The target is a gammaproteobacterial carboxymuconolactone decarboxylase: MMRRKKMKTRLEAGYELFKQLHGAHAGDALVAATSDICPDFADMNAEIGFGMIFNRPNLDIKTRELIVISLCAALGDMPGQLCAHIEAALSCGATKDECVEAILQVSLYAGFARVSNALRVAKEVF

The starting minibinder has 90 residues: MTVEELVERAEAVVEELREEAGGDDSEETRALFLMMEDTIEQSAAEAEAAIASSDDDDDEDLAAIVEEISDRAVRKIKNIYKYGPDTAMV

Backbone model:
């Protein structure tokens, strides 16, 4: 009988997924950038964002990253986050064309100017 | 240098920049970025030289893979430099 591994806390699982998607030191970088003004922010991002929402089983991680790409494009003013999530989508097996399609569909809701800006950002990843 | 070793080296360089970058456009941060870009490009050149000197039947395919790895790593460090190491989040 295979021994069952001890259940990870939501926070632990959150940082594991954060590292898997964005690199070994991405969590550390967010801690360094925000802990002086909001000590809990990086942990909230990891626990709630990755550990709770992204870890839900009914959408796979690739699909979630494509959705995030669309959200960043639609909201605008998030070029660094958009770059990071395009990179994460590619690491999960999304194609360049799939990332472009996620951006293009935004035009139906947020307009061509935001899509144009997002395509310019996407070229920095490709 | 093998393709696998290039992947590991490139990932290590990207993550070292993420750890060491101050999130600003200082002259020290710029120098670090340029040094790491050169490191990736030199590692890719070493991998290409190893491929060219081998009797591997897939030299052209392997060389294309090396260039893709190098290009992606350079773009990652450029994005870290431009936008800051902390933009990778949910």
């Amino acid at each position: 009988m295979m021994r069952r591994k001890k259940m990870k806390t939501r926070l632990e699982a959150g940082y594991e997924l954060f590292k898997q998607l964005h690199g070994a030191h991405a969590g550390d970088a967010l801690v360094a950038a925000t802990s002086d003004i909001c000590p809990d922010f990086a942990d909230m991002n990891a626990e709630i964002g990755f550990g709770m929402i992204f870890n839900r089983p009914n959408l796979d991680i690739k699909t979630r990253e494509l959705i995030v790409i669309s959200l960043c494009a639609a909201l605008g003013d998030m070029p660094g986050q958009l770059c990071a999530h395009i990179e994460a989508a590619l690491s999960c097996g999304a194609t360049k064309d799939e990332c472009v399609e996620a951006i293009l569909q935004v035009s139906l809701y947020a307009g061509f100017a935001r899509v144009s800006n997002a395509l310019r950002v996407a070229k920095e990843v490709f | 240098m093998t393709v696998e070793e290039l992947v590991e080296r490139a990932e290590a360089v990207v993550e070292e920049l993420r750890e060491e970058a101050g999130g600003d456009d200082s002259e020290e941060t710029r120098a670090l970025f340029l040094m790491m870009e050169d490191t990736i490009e030199q590692s890719a050149a070493e991998a290409e030289a190893a491929i060219a000197s081998s009797d591997d039947d897939d030299d052209e395919d392997l060389a294309a893979i090396v260039e893709e790895i190098s290009d992606r790593a350079v773009r990652k460090i450029k994005n870290i430099y431009k936008y800051g190491p902390d933009t990778a989040m949910v």

The site is mostly helical. The binder's first helix meets the target loop around His25, its third lies against target Cys83 and Glu124, and its C-terminal tail reaches target Phe41, Asn45 and Phe50. All structures and binding effects here come from computation, not measurement.

## Design 1

Glutamate in place of binder Ala45 and glycine in place of Ala88 come out far behind the start in the prediction. Ala45 has no consistent contact, while Ala88 rests on target His22. Glycine may loosen the tail, but no reliable pose emerges to check.

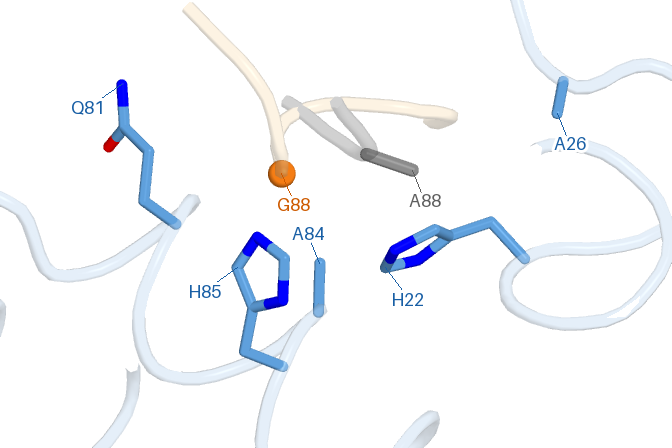
Glycine in place of binder Ala88 near target His22 and His85, with old side chains gray, new ones orange and target residues blue. Each close-up shows one of several predicted models, with close polar atoms joined by dashes; the discussion ignores those that don't recur across predictions.

## Design 2

Serine in place of both binder Glu19 and Met89, with threonine in place of Ala88, is computed to be strongly unfavorable. The binder's placement becomes uncertain. Met89 normally lies against target Leu30, Phe41 and Asn45, a largely greasy surface that small, polar serine probably cannot cover.

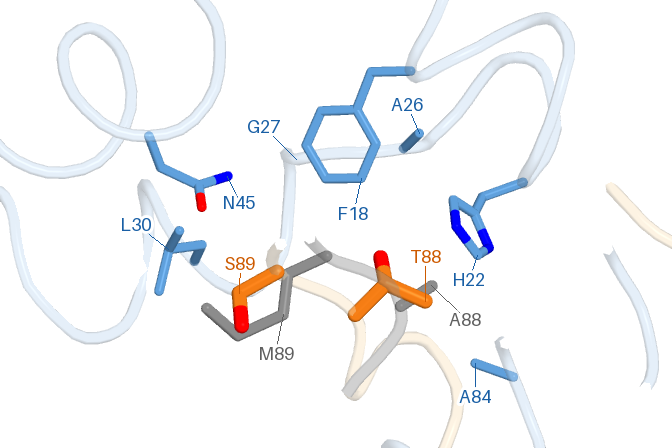
Serine and threonine in place of binder Met89 and Ala88, near target His22, Leu30 and Asn45.

## Design 3

With asparagine in place of binder Glu15, serine in place of Glu19 and tyrosine in place of Met89, the complex is predicted to be greatly destabilized. Both glutamates originally touch target His25. Shortening them could weaken that hold, and tyrosine may fit poorly, but there is no dependable structure to consult.

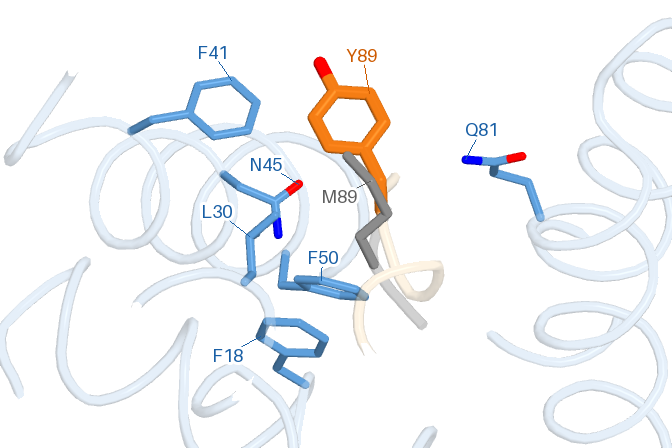
Tyrosine in place of binder Met89, near target Leu30, Phe41 and Phe50.

## Design 4

Leucine in place of both binder Glu15 and Lys82 falls far behind in the prediction. Leucine can reproduce neither Glu15's hydrogen bonds to the backbone of target Ala24 and His25 nor Lys82's salt bridge to target Glu124. Either loss could matter, and the new geometry is unresolved.

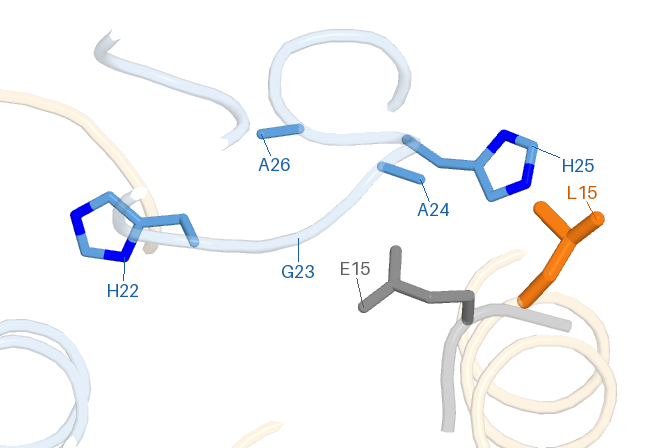
Leucine in place of binder Glu15, beside target Gly23, Ala24 and His25.

## Design 5

Lysine in place of binder Met89 and methionine in place of Val90 come out about level in the prediction, so the start remains the running best. Lys89 lies along target Leu30 and Gln81, while Met90 reaches target Phe54. The binder shifts, gaining second-helix contacts as its Glu15 leaves target Gly23 and Ala24, perhaps an even trade.

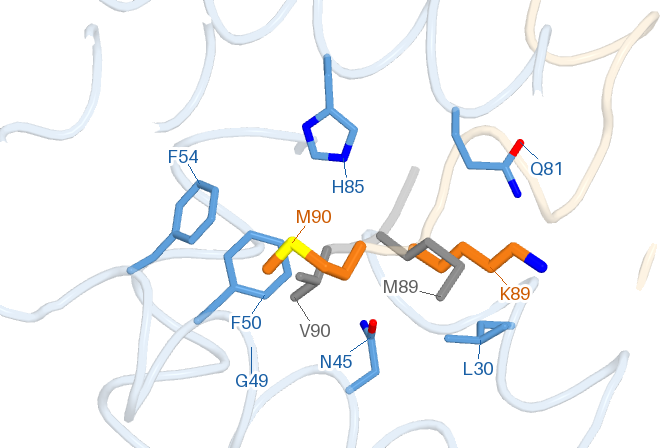
Lysine and methionine in place of binder Met89 and Val90, near target Leu30, Phe54 and Gln81.

## Design 6

Arginine in place of binder Lys82, proline in place of Tyr83 and isoleucine in place of Asp86 are predicted to destabilize the complex severely. No convincing arrangement results. Tyr83 covers target Pro79, Gly80 and Cys83 and hydrogen-bonds to Glu124; proline removes that side chain and may distort the helix.

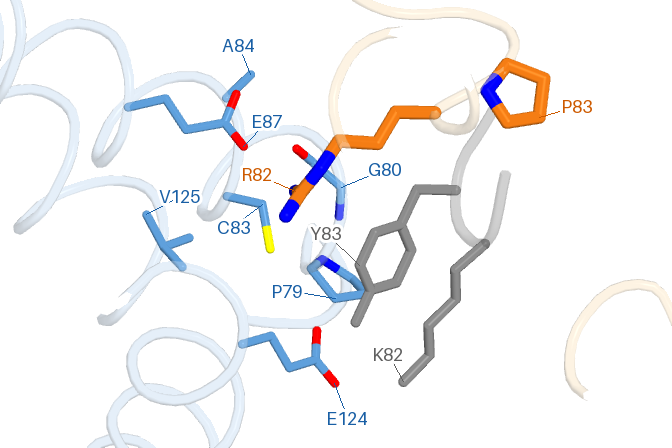
Proline and arginine in place of binder Tyr83 and Lys82, overlaid on the earlier pose near target Cys83 and Glu124.

## Design 7

Glutamate in place of binder Lys76, proline in place of Asp86 and arginine in place of Met89 are computed to be highly unfavorable. Lys76 grazes target Glu87, which could repel glutamate, and proline may constrain the tail. Arginine brings charge toward target Phe41, although lysine was tolerated in design 5. Without a trustworthy pose, the cause stays open.

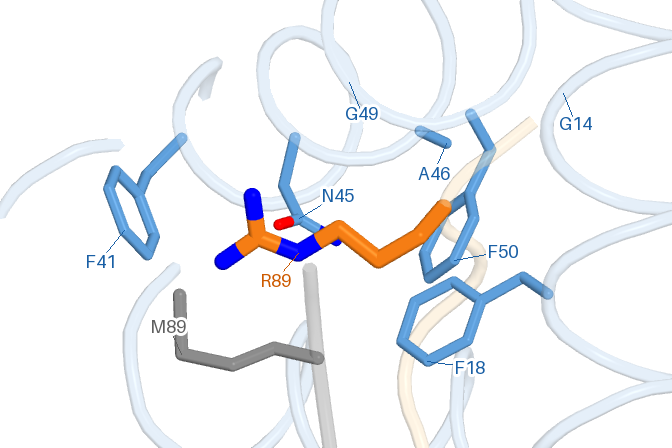
Arginine in place of binder Met89, overlaid on the earlier pose near target Phe18, Phe41 and Phe50.

## Design 8

Arginine in place of binder Glu19, lysine in place of Arg75 and glutamine in place of Ala88 are computed to be roughly neutral and are not kept. Arg19 and Gln88 add hydrogen bonds to target His25 and the His22 backbone, respectively, and Lys75 still holds target Phe126. Contacts lost by binder Glu15 may cancel the gains.

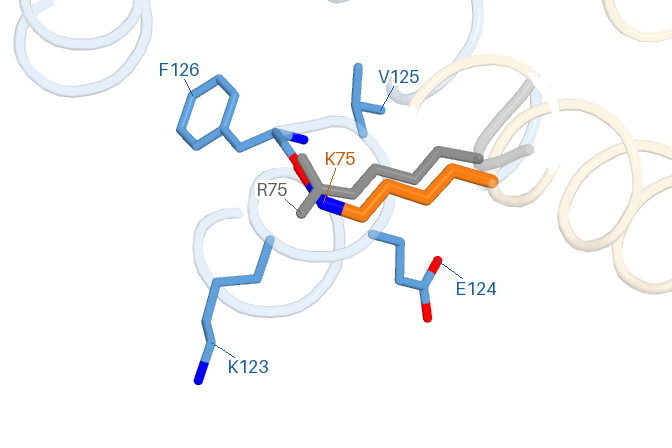
Lysine in place of binder Arg75, beside target Val125 and Phe126.

## Design 9

Lysine in place of binder Glu28, arginine in place of Gln42 and valine in place of Pro85 come out ahead in the prediction, giving a new running best. Unlike glutamine, Arg42 donates hydrogen bonds to the backbone of target Lys19 and Gln20. Val85 extends nonpolar contact from target Ala29 to Ala33, which Lys28 only brushes. The binder shifts and engages its second helix, plausibly helping, though no replacement can be credited alone.

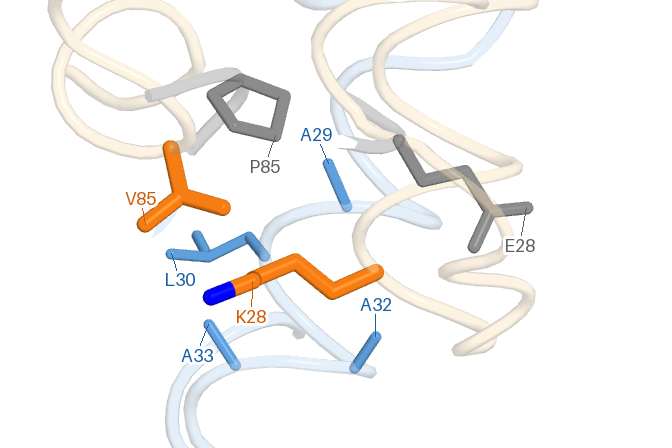
Valine and lysine in place of binder Pro85 and Glu28, near target Ala29 and Ala33.

## Design 10

Phenylalanine in place of binder Leu34, with tryptophan in place of both Arg75 and Met89, is predicted to destabilize the complex sharply. The old side chains meet target His25, Phe126 and Phe41, respectively. Large rings may crowd these spots, but their positions cannot be modelled confidently.

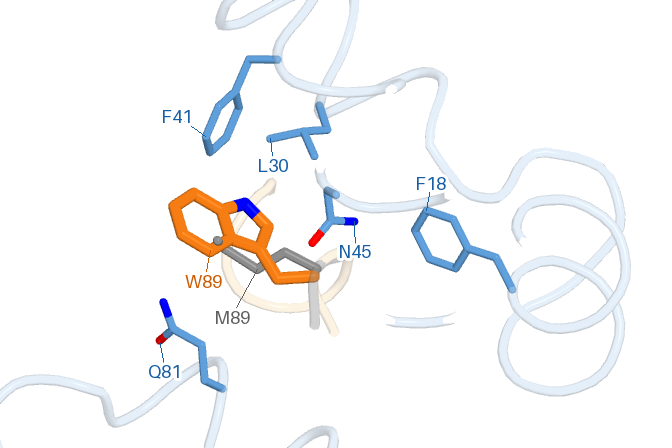
Tryptophan in place of binder Met89, near target Leu30, Phe41 and Gln81.

## Design 11

Glutamine in place of binder Ala31, glutamate in place of Leu34 and tyrosine in place of Met89 land far behind the running best in the prediction. Contacts explain little, since they persist apart from position 89's with target Gln81. Putting polar groups into the second helix's packing surface may be costly.

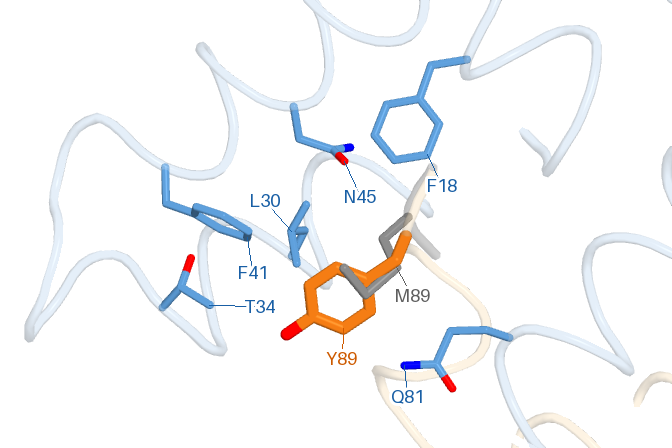
Tyrosine in place of binder Met89, near target Leu30, Phe41 and Gln81.

## Design 12

Asparagine in place of binder Arg9 and lysine in place of Arg75 are computed to be favorable, and both carry forward. Position 9 makes no lasting contact either way. Lys75 keeps the hydrogen bond to the target's Phe126 backbone and trades target Val125 for Glu124. That acidic neighborhood suits a cation, but why lysine would beat arginine is unclear.

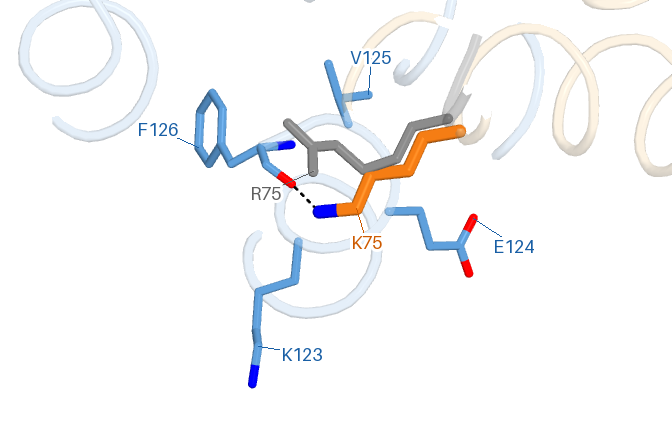
Lysine in place of binder Arg75, beside target Glu124 and Phe126.

## Design 13

Tyrosine in place of binder Arg42 and proline in place of Ala88 come out far behind in the prediction. Tyr42 loses arginine's hydrogen bond to the target's Gln20 backbone. Pro88 gains packing against target Phe18, His22 and His85, but binder Val85 and Asp86 shed contacts, suggesting that a stiffer tail sits less comfortably.

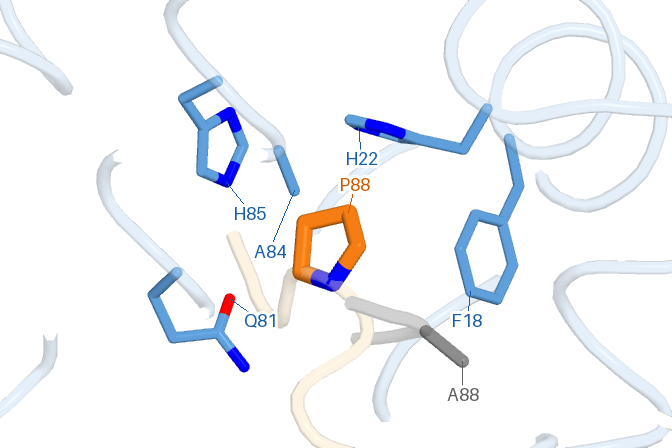
Proline in place of binder Ala88 near target Phe18, His22 and His85, with the old binder overlaid on the new pose.

## Design 14

Threonine in place of binder Lys28, isoleucine in place of Lys75 and phenylalanine in place of Tyr83 are predicted to destabilize the complex greatly. Phe83 retains most ring packing but lacks the hydroxyl that bonds to target Glu124, and Ile75 loses target Phe126. These losses probably outweigh Thr28's new hydrogen bond to the target's Ala33 backbone.

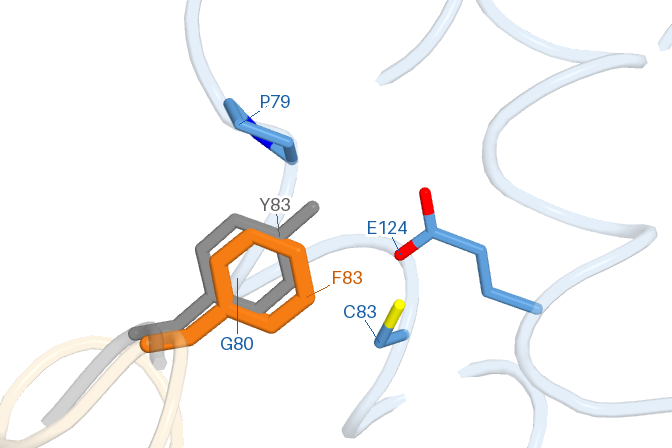
Phenylalanine in place of binder Tyr83, near target Pro79, Cys83 and Glu124.

## Design 15

Glutamate in place of binder Lys28, alanine in place of Asp57 and threonine in place of Asn79 are predicted to stabilize the complex, and all are kept. Thr79 gives up hydrogen bonds to target Glu87 and Glu124 but nestles against Cys83 and Glu124, while binder Thr87 gains target Ala84. Better packing may be responsible, since the restored Glu28 touches target Ala33 as lysine did and position 57 has no regular partner.

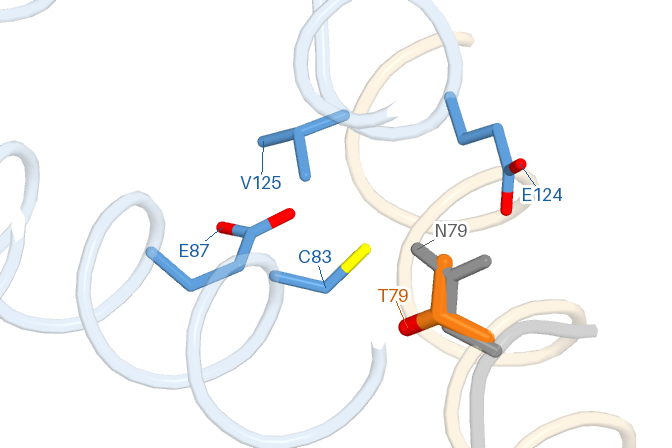
Threonine in place of binder Asn79, near target Cys83, Glu87 and Glu124.

## Design 16

Histidine in place of binder Arg42 and leucine in place of Val90 are computed to be unfavorable. Leu90 reaches target Phe54, but the shorter His42 loses the backbone hydrogen bonds to target Lys19 and Gln20, and binder Met89 loses its bond to target His85. The extra hydrophobic reach apparently does not compensate.

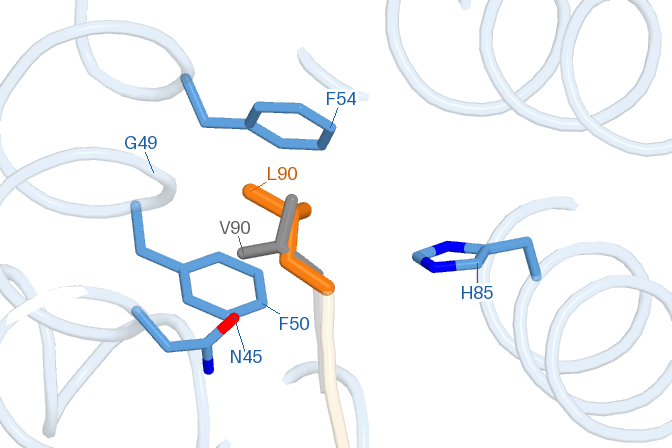
Leucine in place of binder Val90, near target Asn45, Phe50 and Phe54.

## What this target wants

The overall best is design 15, far ahead of the start in the prediction: MTVEELVENAEAVVEELREEAGGDDSEETRALFLMMEDTIERSAAEAEAAIASSDDADDEDLAAIVEEISDRAVKKIKTIYKYGVDTAMV

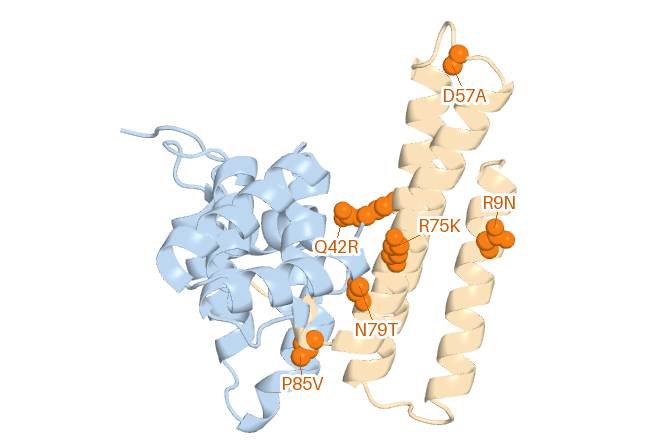
The final complex, with the target pale blue, the binder pale orange and side chains that differ from the start as orange spheres.

This binder carries Asn9, Arg42, Ala57, Lys75, Thr79 and Val85 as replacements. None was tested alone, so individual preferences are inferences.

On the binder's helices, the predictions favor long, positive hydrogen-bond donors facing target backbone: Arg42 at target Lys19 and Gln20, and Lys75 at target Phe126. They also favor keeping binder Lys82 and Tyr83 paired with target Glu124, compact Thr79 against target Cys83, and nonpolar residues at binder positions 31 and 34.

In the tail, they favor moderate hydrophobic side chains: Val85 against target Ala29 and Ala33, alanine at 88, flexible Met89 against target Phe41, and Val90 against target Phe50. They discourage combinations that put aromatic rings at binder position 89, introduce glycine or proline in or beside the tail, or remove the hydrogen bonds from positions 42, 75 and 83.